Mutations in a nanobody against a ribosomal-protein-alanine N-acetyltransferase

The target is the ribosomal-protein-alanine N-acetyltransferase of Propioniciclava.

Target sequence: MSPRLARLADAPHIAALEESFPTGRWSLDAWTQEMTSHRAQVLVEGDGESVPLGVAAFSVAGETCDLNRVIVAPAARRGGVALRLLLGGLAWAEEQGATQMMLEVEDGNEPALALYQQIGFVTLARRANYYGPGRDALVMALPLGEQA

Starting nanobody, numbered sequentially along the chain: QVQLVESGGGLVQAGGSLRLSCAASGNIFGLNLMGWYRQTPGSQRELVATILARNFNSAGNTNYVDSVKGRFTISGDNAKNTVYLQMSSLKPEDTAVYYCNLFDARGIGSDENNYWGQGTQVTVSS

Backbone model:
Amino acid sequence: MSPRLARLADAPHIAALEESFPTGRWSLDAWTQEMTSHRAQVLVEGDGESVPLGVAAFSVAGETCDLNRVIVAPAARRGGVALRLLLGGLAWAEEQGATQMMLEVEDGNEPALALYQQIGFVTLARRANYYGPGRDALVMALPLGEQA
Amino acid sequence: QVQLVESGGGLVQAGGSLRLSCAASGNIFGLNLMGWYRQTPGSQRELVATILARNFNSAGNTNYVDSVKGRFTISGDNAKNTVYLQMSSLKPEDTAVYYCNLFDARGIGSDENNYWGQGTQVTVSS
């Protein structure tokens, strides 16, 4: 199984995947808006008939692409789903002329940090209490293109 | 557009070693994930190991299934356009057809994003 472009018909299945996560859920409308934005791309790994293995949303503003959300079904973890989705987003970001990809991740989220570091993301900054008291975000970036 | 050709399979006694090779006919560098999978009759293909083709020299760019950690090593050779699987301390449970895979992130949206070799048989006798 490999990533593909999300279609509007995927939105209910992506919203169903969100139910596996206790907080930070995007609504069906949020996923639909992301899929219809010309500045965004949503990638999904799934057959389109059930809850997907994973989904990721990216957007470009100027020279920066943001990873806005990535979720992987708990049963599909460690199968490379998140890595393939991220590589897809990086390919799209390069096509859009972005010179970096940026993301925020909670400090202490070791699986996500390890994945981002594996790809080559580096920490640029810390945003204190971003996720609540004592719960900081790390701002990470990956240069793209020749001088990236 | 990319063709993958596996070689190096064969019959080996338990405890032995084999080196599999996967030669690619197209440019595999960039935003590509290469890997080895294996399959026994009646089962789905199982991931064995992956390597990010972006930089074959980085130790952080590989991943392994738990059952092969410490015994198998995936590596790449940019000059030869080739990925290898060094298999050591082989067990009868490692008997399978081994497939090379390339995921090309730039191919998303065009149906040309996932490539498989023909497979090579590895048989480990007790």

The structures and binding effects described here, though plausible, are computed predictions rather than measurements.

1. Leu52→Ala + Ala105→Val. In the starting design, the first running best, binder Leu52 (CDR2) rests against target Leu83, Leu87 and Gln118, and binder Ala105 (CDR3) against Leu87. The mutations likely make the binder much looser than the running best. No reliable binding pose emerges. Alanine may leave the target's leucines uncovered, while branched valine may crowd their helix.

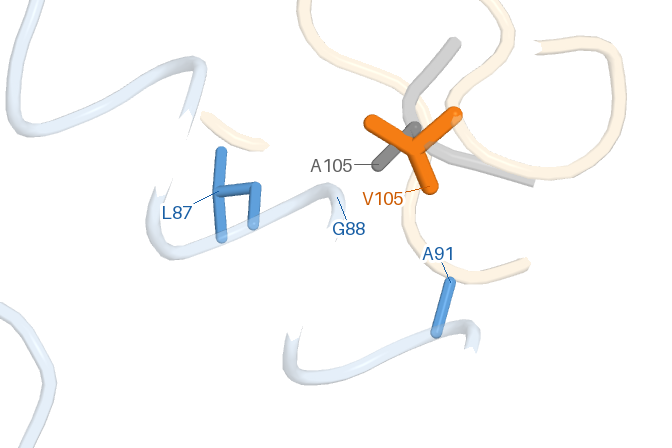
Ala105→Val, with the old side chain in gray, the new one in orange and target Leu87, Gly88 and Ala91 in blue. In every panel, a dashed line is a polar contact in that particular model; the text counts only contacts that most of the models share.

2. Leu52→Gly + Ala105→Met. The same two binder residues, which share target Leu87, are replaced. With these mutations in place, the target is predicted to be engaged far worse than by the running best. The binder cannot be placed with confidence. Lost hydrophobic packing at 52, excess bulk at 105 or both could be responsible.

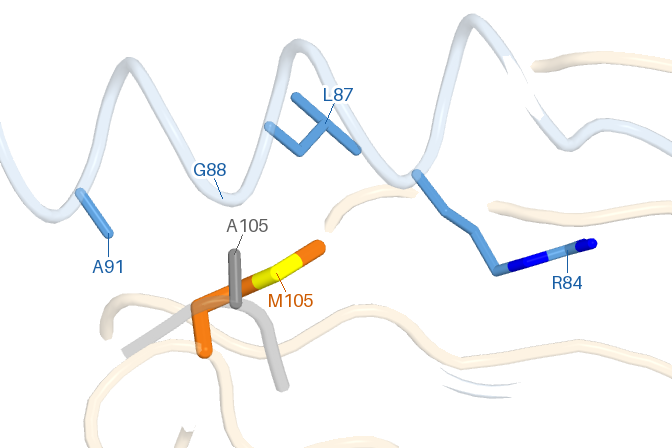
Ala105→Met beside target Arg84, Leu87, Gly88 and Ala91.

3. Leu52→His + Arg106→Asp. Binder Leu52 covers target Leu83 and Leu87, and Arg106 (CDR3) forms a salt bridge with target Glu94. Versus the running best, this design is predicted to bind far worse. Its pose is uncertain. Histidine may be too polar for the leucine patch, and aspartate could repel Glu94.

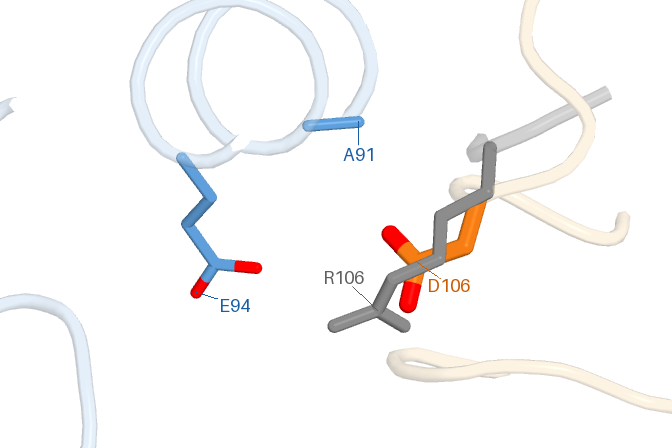
Arg106→Asp, laid onto the earlier design's pose, with target Ala91 and Glu94.

4. Leu31→Val + Ile108→Met. Binder Leu31 (CDR1) contacts target Leu90 and Ala91, and Ile108 (CDR3) lies against target Pro3, Arg4 and Leu43. After these mutations, the binder is expected to show a large loss in affinity relative to the running best. Val31 no longer reaches Leu90, whereas Met108 keeps isoleucine's partners and adds target Gly88. Binder Phe103 and Asn114 both leave target Ser2. Valine may be too short, or methionine may displace CDR3.

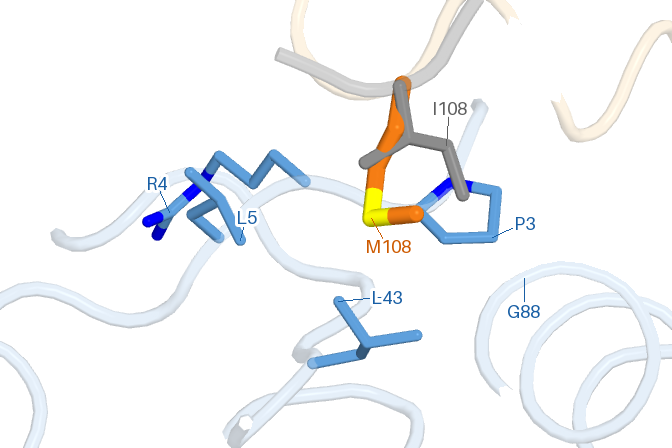
Ile108→Met among target Pro3, Arg4, Leu5, Leu43 and Gly88.

5. Phe103→Trp + Ala105→Gly. Binder Phe103 (CDR3) sits among target Ser2, Pro3, Arg84 and Leu87, the last shared with binder Ala105. Binding is expected to decrease sharply relative to the running best. Trp103 keeps all these partners except Ser2, which also loses its hydrogen bond to binder Asn113. Gly105 only grazes the helix, suggesting that losing the methyl group costs packing and loosens the loop.

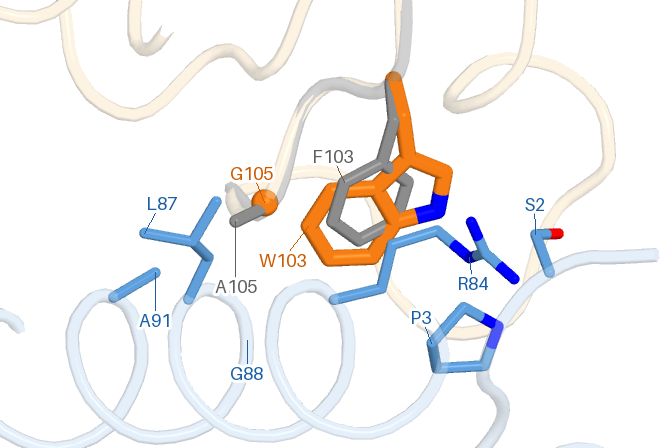
Phe103→Trp + Ala105→Gly with target Ser2, Pro3, Arg84, Leu87, Gly88 and Ala91.

6. Phe29→Tyr + Ala105→Pro. Binder Phe29 (CDR1) has no stable target contact, and Ala105 meets target Leu87. The resulting complex is likely tighter than with the running best, and both mutations are carried forward. Pro105 spans target Leu87 and Ala91, binder Leu33 gains Leu87, and Tyr29 remains unengaged. Proline plausibly adds compact packing and stiffens CDR3, although its effect is not isolated.

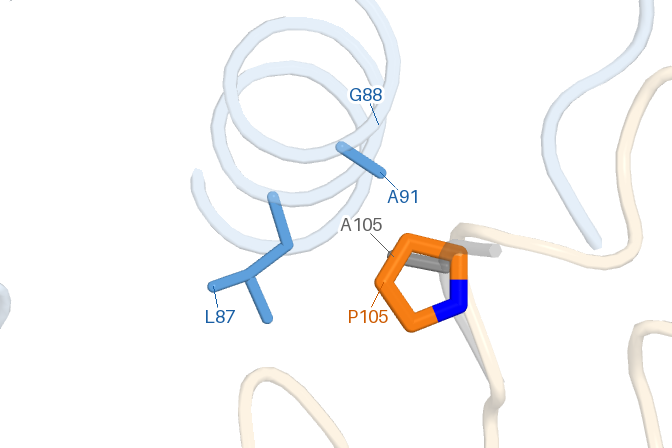
Ala105→Pro beside target Leu87, Gly88 and Ala91.

7. Leu33→Lys + Asn114→Lys. Binder Leu33 (CDR1) lies on target Leu83 and Leu87, and Asn114 (CDR3) touches target Ser2. The two lysines likely make the binder much looser than the running best. No dependable pose is found. Burying a charge against the leucines is a plausible cause, though Lys114 may contribute.

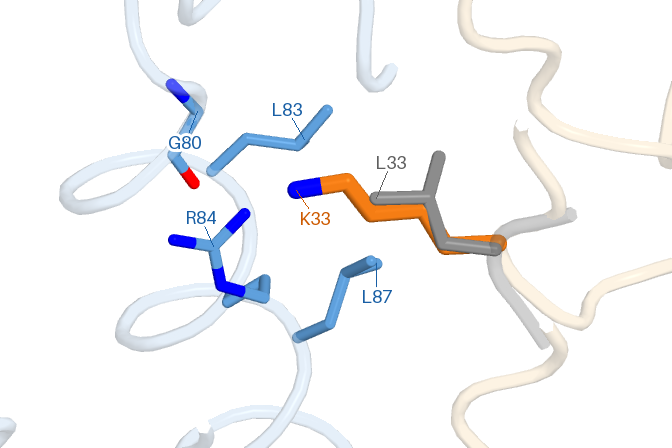
Leu33→Lys, laid onto the earlier design's pose, with target Gly80, Leu83, Arg84 and Leu87.

8. Leu31→Val + Pro105→Ala. Binder Leu31 meets target Leu90 and Ala91, while Pro105 covers target Leu87 and Ala91. With this pair in place, the target is predicted to be engaged worse than by the running best. Val31 merely brushes the helix, Ala105 keeps only Leu87, and binder Arg106 loses its salt bridge to target Glu94. Both smaller side chains appear to fill the interface less well.

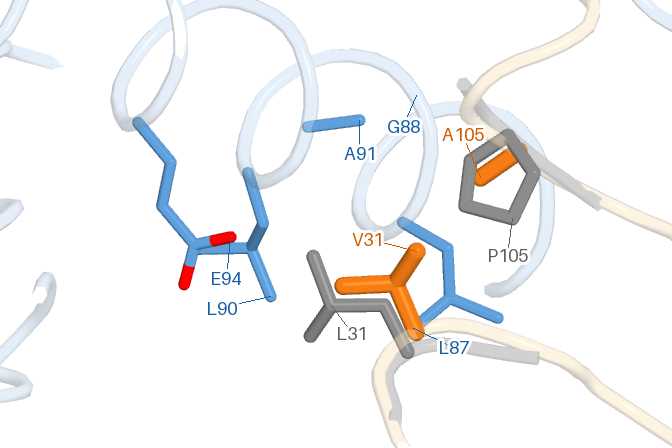
Leu31→Val + Pro105→Ala with target Leu87, Gly88, Leu90, Ala91 and Glu94.

9. Leu52→Ile + Ile108→Leu. Binder Leu52 now contacts target Leu87, and Ile108 contacts target Pro3, Arg4, Leu5 and Leu43. Versus the running best, the design is predicted to bind worse. Ile52 moves to target Ile119, Leu108 exchanges Arg4 and Leu5 for target Gly88, and binder Phe103 leaves Leu87. Both mutations preserve size, so branching probably matters, perhaps in holding the target's N-terminal segment.

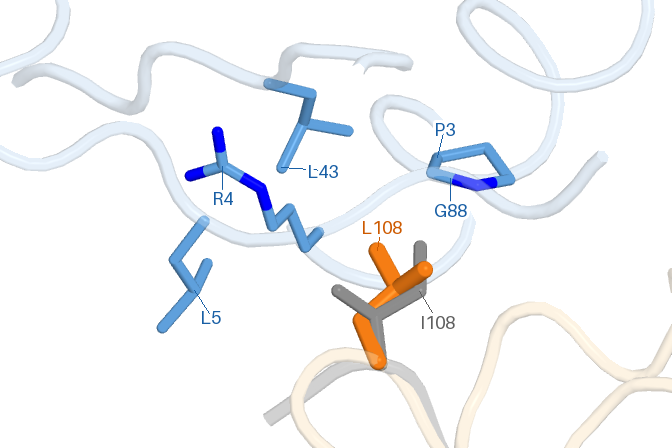
Ile108→Leu among target Pro3, Arg4, Leu5, Leu43 and Gly88.

10. Asn55→Asp + Pro105→Ile. Binder Asn55 (CDR2) lightly contacts target Gln118 and Ile119, and Pro105 sits on target Leu87 and Ala91. Binding is expected to fall far below that of the running best. The pose is unresolved. Isoleucine may crowd the helix while removing proline's backbone restraint, and a new charge at 55 may add a penalty.

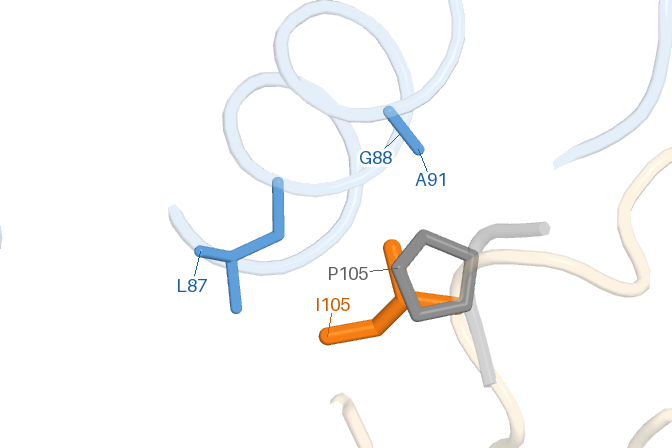
Pro105→Ile beside target Leu87, Gly88 and Ala91.

11. Gly30→Arg + Asn113→Thr. Binder Gly30 (CDR1) makes no lasting contact, and Asn113 (CDR3) hydrogen-bonds to the backbone of target Pro3. The complex is likely tighter than with the running best, and both mutations are kept. Arg30 forms a salt bridge with target Glu94, replacing that of binder Arg106, bonds to the backbone of target Gly145 and touches Ala148. Binder Tyr29 and Arg54 gain hydrogen bonds to Glu94 and the target Ile119 backbone, respectively. Thr113 only skims target Ser2, so the CDR1 network seems the likelier explanation, though neither mutation is tested alone.

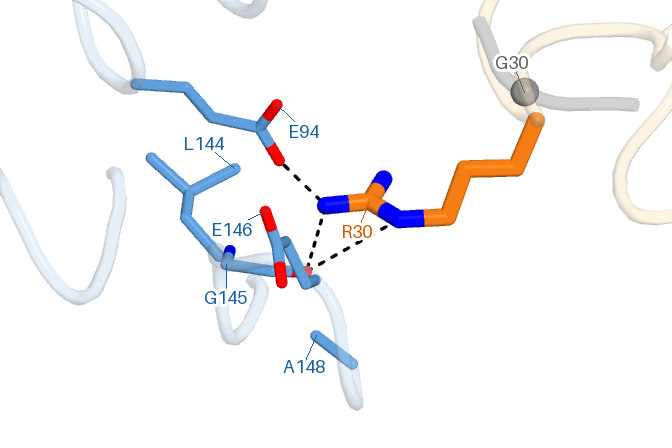
Gly30→Arg with target Glu94, Leu144, Gly145, Glu146 and Ala148.

12. Leu31→Thr + Thr113→Ile. Binder Leu31 now rests on target Leu87 and Leu90, and Thr113 scarcely reaches target Ser2. After these mutations, predicted affinity is about level with the running best, which is retained. Thr31 contacts target Leu90 and Ala91, and Ile113 settles against Ser2. Binder Tyr29 loses its bond to target Glu94, while binder Pro105 gains target Gly88. Gains and losses may cancel.

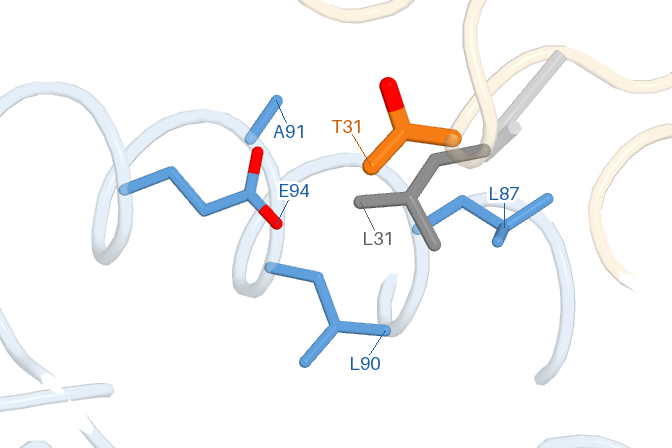
Leu31→Thr beside target Leu87, Leu90, Ala91 and Glu94.

13. Pro105→Leu + Arg106→Gly. Binder Pro105 covers target Leu87 and Ala91, and its neighbor Arg106 now only grazes Ala91. The mutations likely make the binder much looser than the running best. It adopts a different pose, with Leu105 against target Pro3, Arg84, Leu87 and Gly88 and a backbone hydrogen bond to Ser2. Added bulk and flexibility probably undo the loop shape that supports the earlier pose.

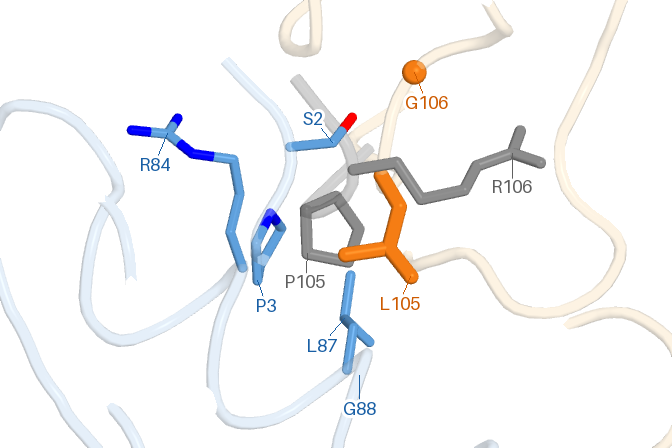
Pro105→Leu + Arg106→Gly, with the old binder laid onto the new pose, near target Ser2, Pro3, Arg84, Leu87 and Gly88.

14. Leu52→Ile + Phe103→Trp. Binder Leu52 touches target Leu87, and Phe103 touches target Pro3, Arg84 and Leu87. With this pair in place, the target is predicted to be engaged better than by the running best, and both mutations are carried forward. Ile52 reaches target Leu83, Gln118 and Ile119. Trp103 keeps phenylalanine's partners and adds packing and a hydrogen bond with target Ser2. Either mutation may help, and their success together suggests that their companions in designs 5 and 9 are the harmful ones, although the backgrounds differ.

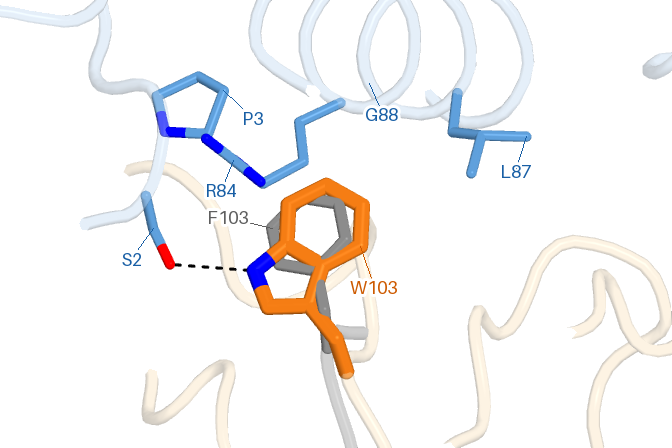
Phe103→Trp among target Ser2, Pro3, Arg84, Leu87 and Gly88.

15. Tyr29→Leu + Thr113→Ser. Binder Tyr29 rests on target Ala91 and hydrogen-bonds to Glu94, while binder Thr113 now bonds to target Ser2. After these mutations, a large loss in affinity is expected relative to the running best. Leu29 makes only glancing contact, Ser113 disengages, and binder Leu31, Leu33 and Trp103 each lose some packing. Leucine lacks tyrosine's hydroxyl, and serine may position its own less firmly than threonine does.

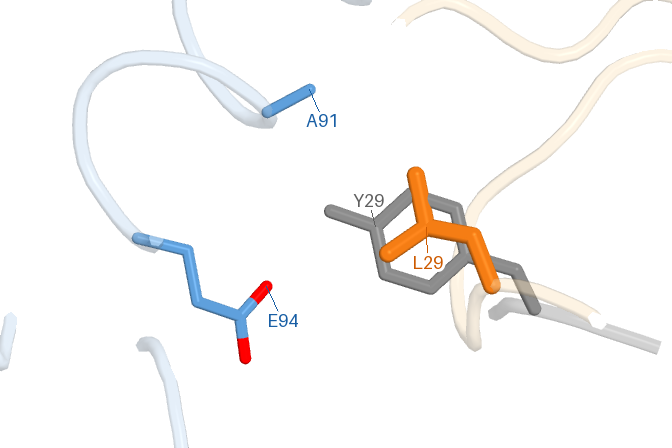
Tyr29→Leu beside target Ala91 and Glu94.

16. Ile52→Trp + Thr113→Tyr. Binder Ile52 contacts target Leu83, Gln118 and Ile119, and Thr113 bonds to target Ser2. Binding is expected to decrease relative to the running best. Trp52 trades Gln118 for target Leu87, and Tyr113 finds no stable partner. Binder Arg54 and Asn55 lose their hydrogen bonds to the Ile119 and Gln118 backbone, suggesting that the large ring props CDR2 away.

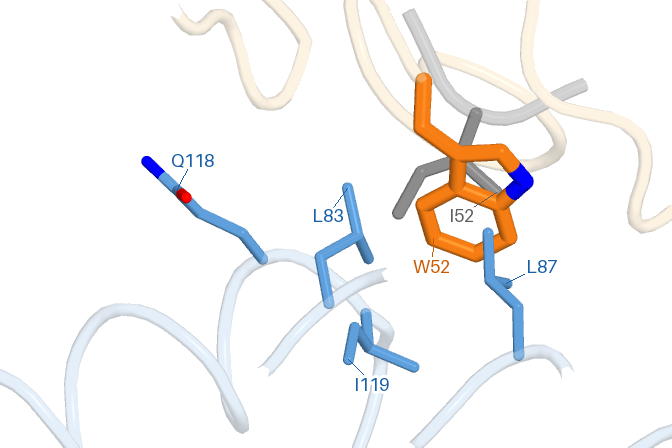
Ile52→Trp with target Leu83, Leu87, Gln118 and Ile119.

17. Arg30→Lys + Ile108→Leu. Binder Arg30 engages target Glu94, Gly145 and Ala148, and Ile108 meets target Pro3, Arg4 and Leu43. The complex is likely far looser than with the running best. Lys30 keeps the salt bridge and hydrogen bond but loses Ala148, and Leu108 exchanges Pro3 and Arg4 for target Gly88. Binder Arg54 and Thr113 also lose their hydrogen bonds. Preserving charge and hydrophobicity is apparently insufficient when shape changes.

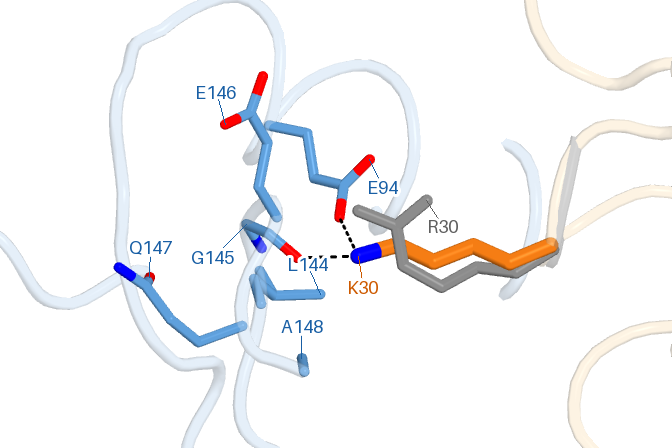
Arg30→Lys with target Glu94 and Leu144 through Ala148.

18. Ile52→Val + Arg106→Gly. Binder Ile52 spans target Leu83, Gln118 and Ile119, while Arg106 just brushes target Ala91. Versus the running best, the design is predicted to bind far worse. The pose shifts, Val52 keeps only Leu83, and binder Arg54 and Asn55 lose their bonds to the target backbone. Valine may lack the necessary reach, and glycine may make CDR3 too flexible.

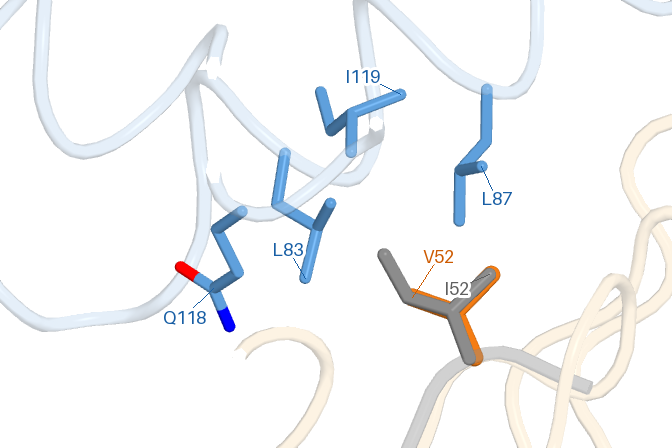
Ile52→Val with target Leu83, Leu87, Gln118 and Ile119.

The overall best is design 14, which carries Phe29→Tyr + Gly30→Arg + Leu52→Ile + Phe103→Trp + Ala105→Pro + Asn113→Thr. It is predicted to bind far better than the starting nanobody, and its interface is modelled with confidence.

Final sequence: QVQLVESGGGLVQAGGSLRLSCAASGNIYRLNLMGWYRQTPGSQRELVATIIARNFNSAGNTNYVDSVKGRFTISGDNAKNTVYLQMSSLKPEDTAVYYCNLWDPRGIGSDETNYWGQGTQVTVSS

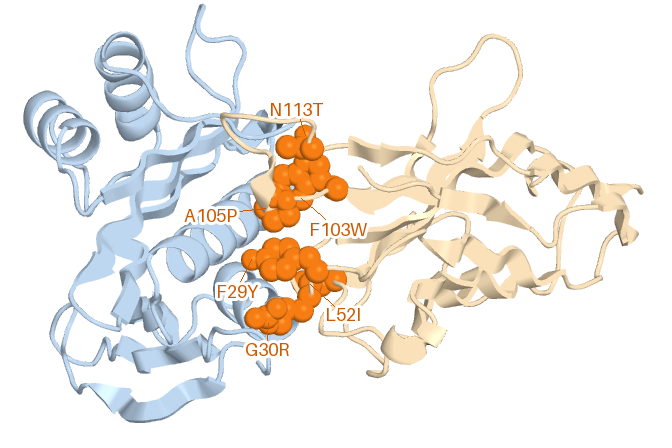
The final complex, with the target in pale blue, the binder in pale orange and side chains that differ from the start as orange spheres.

The predictions favor close hydrophobic coverage of the target's helical face at Leu83, Leu87, Leu90 and Ala91, supplied by binder Leu31, Leu33, Ile52, Trp103 and Pro105. They prefer a medium aliphatic side chain at 52, a large aromatic at 103 and compact, rigid proline at 105. Isoleucine at 108 extends the packing to target Pro3, Arg4 and Leu43.

Around this core, they favor polar anchors. Binder Tyr29 and Arg30 offer a hydroxyl and a positive charge to target Glu94, with Arg30 also reaching the target's C-terminal tail. Binder Arg54 and Asn55 bond to the target backbone at Ile119 and Gln118, and binder Trp103, Thr113 and Asn114 bond to target Ser2. Threonine at 31 with isoleucine at 113 is tolerated.

Because all mutations come in pairs, individual penalties remain inferences. The predictions disfavor designs with small, polar or very bulky residues at 52, replacements for proline at 105, glycine or aspartate at 106, lysines at 33 and 114, or leucine at 29 with serine at 113. Even conservative choices, namely lysine at 30, valine at 31 and leucine or methionine at 108, appear only in designs with weaker predicted binding.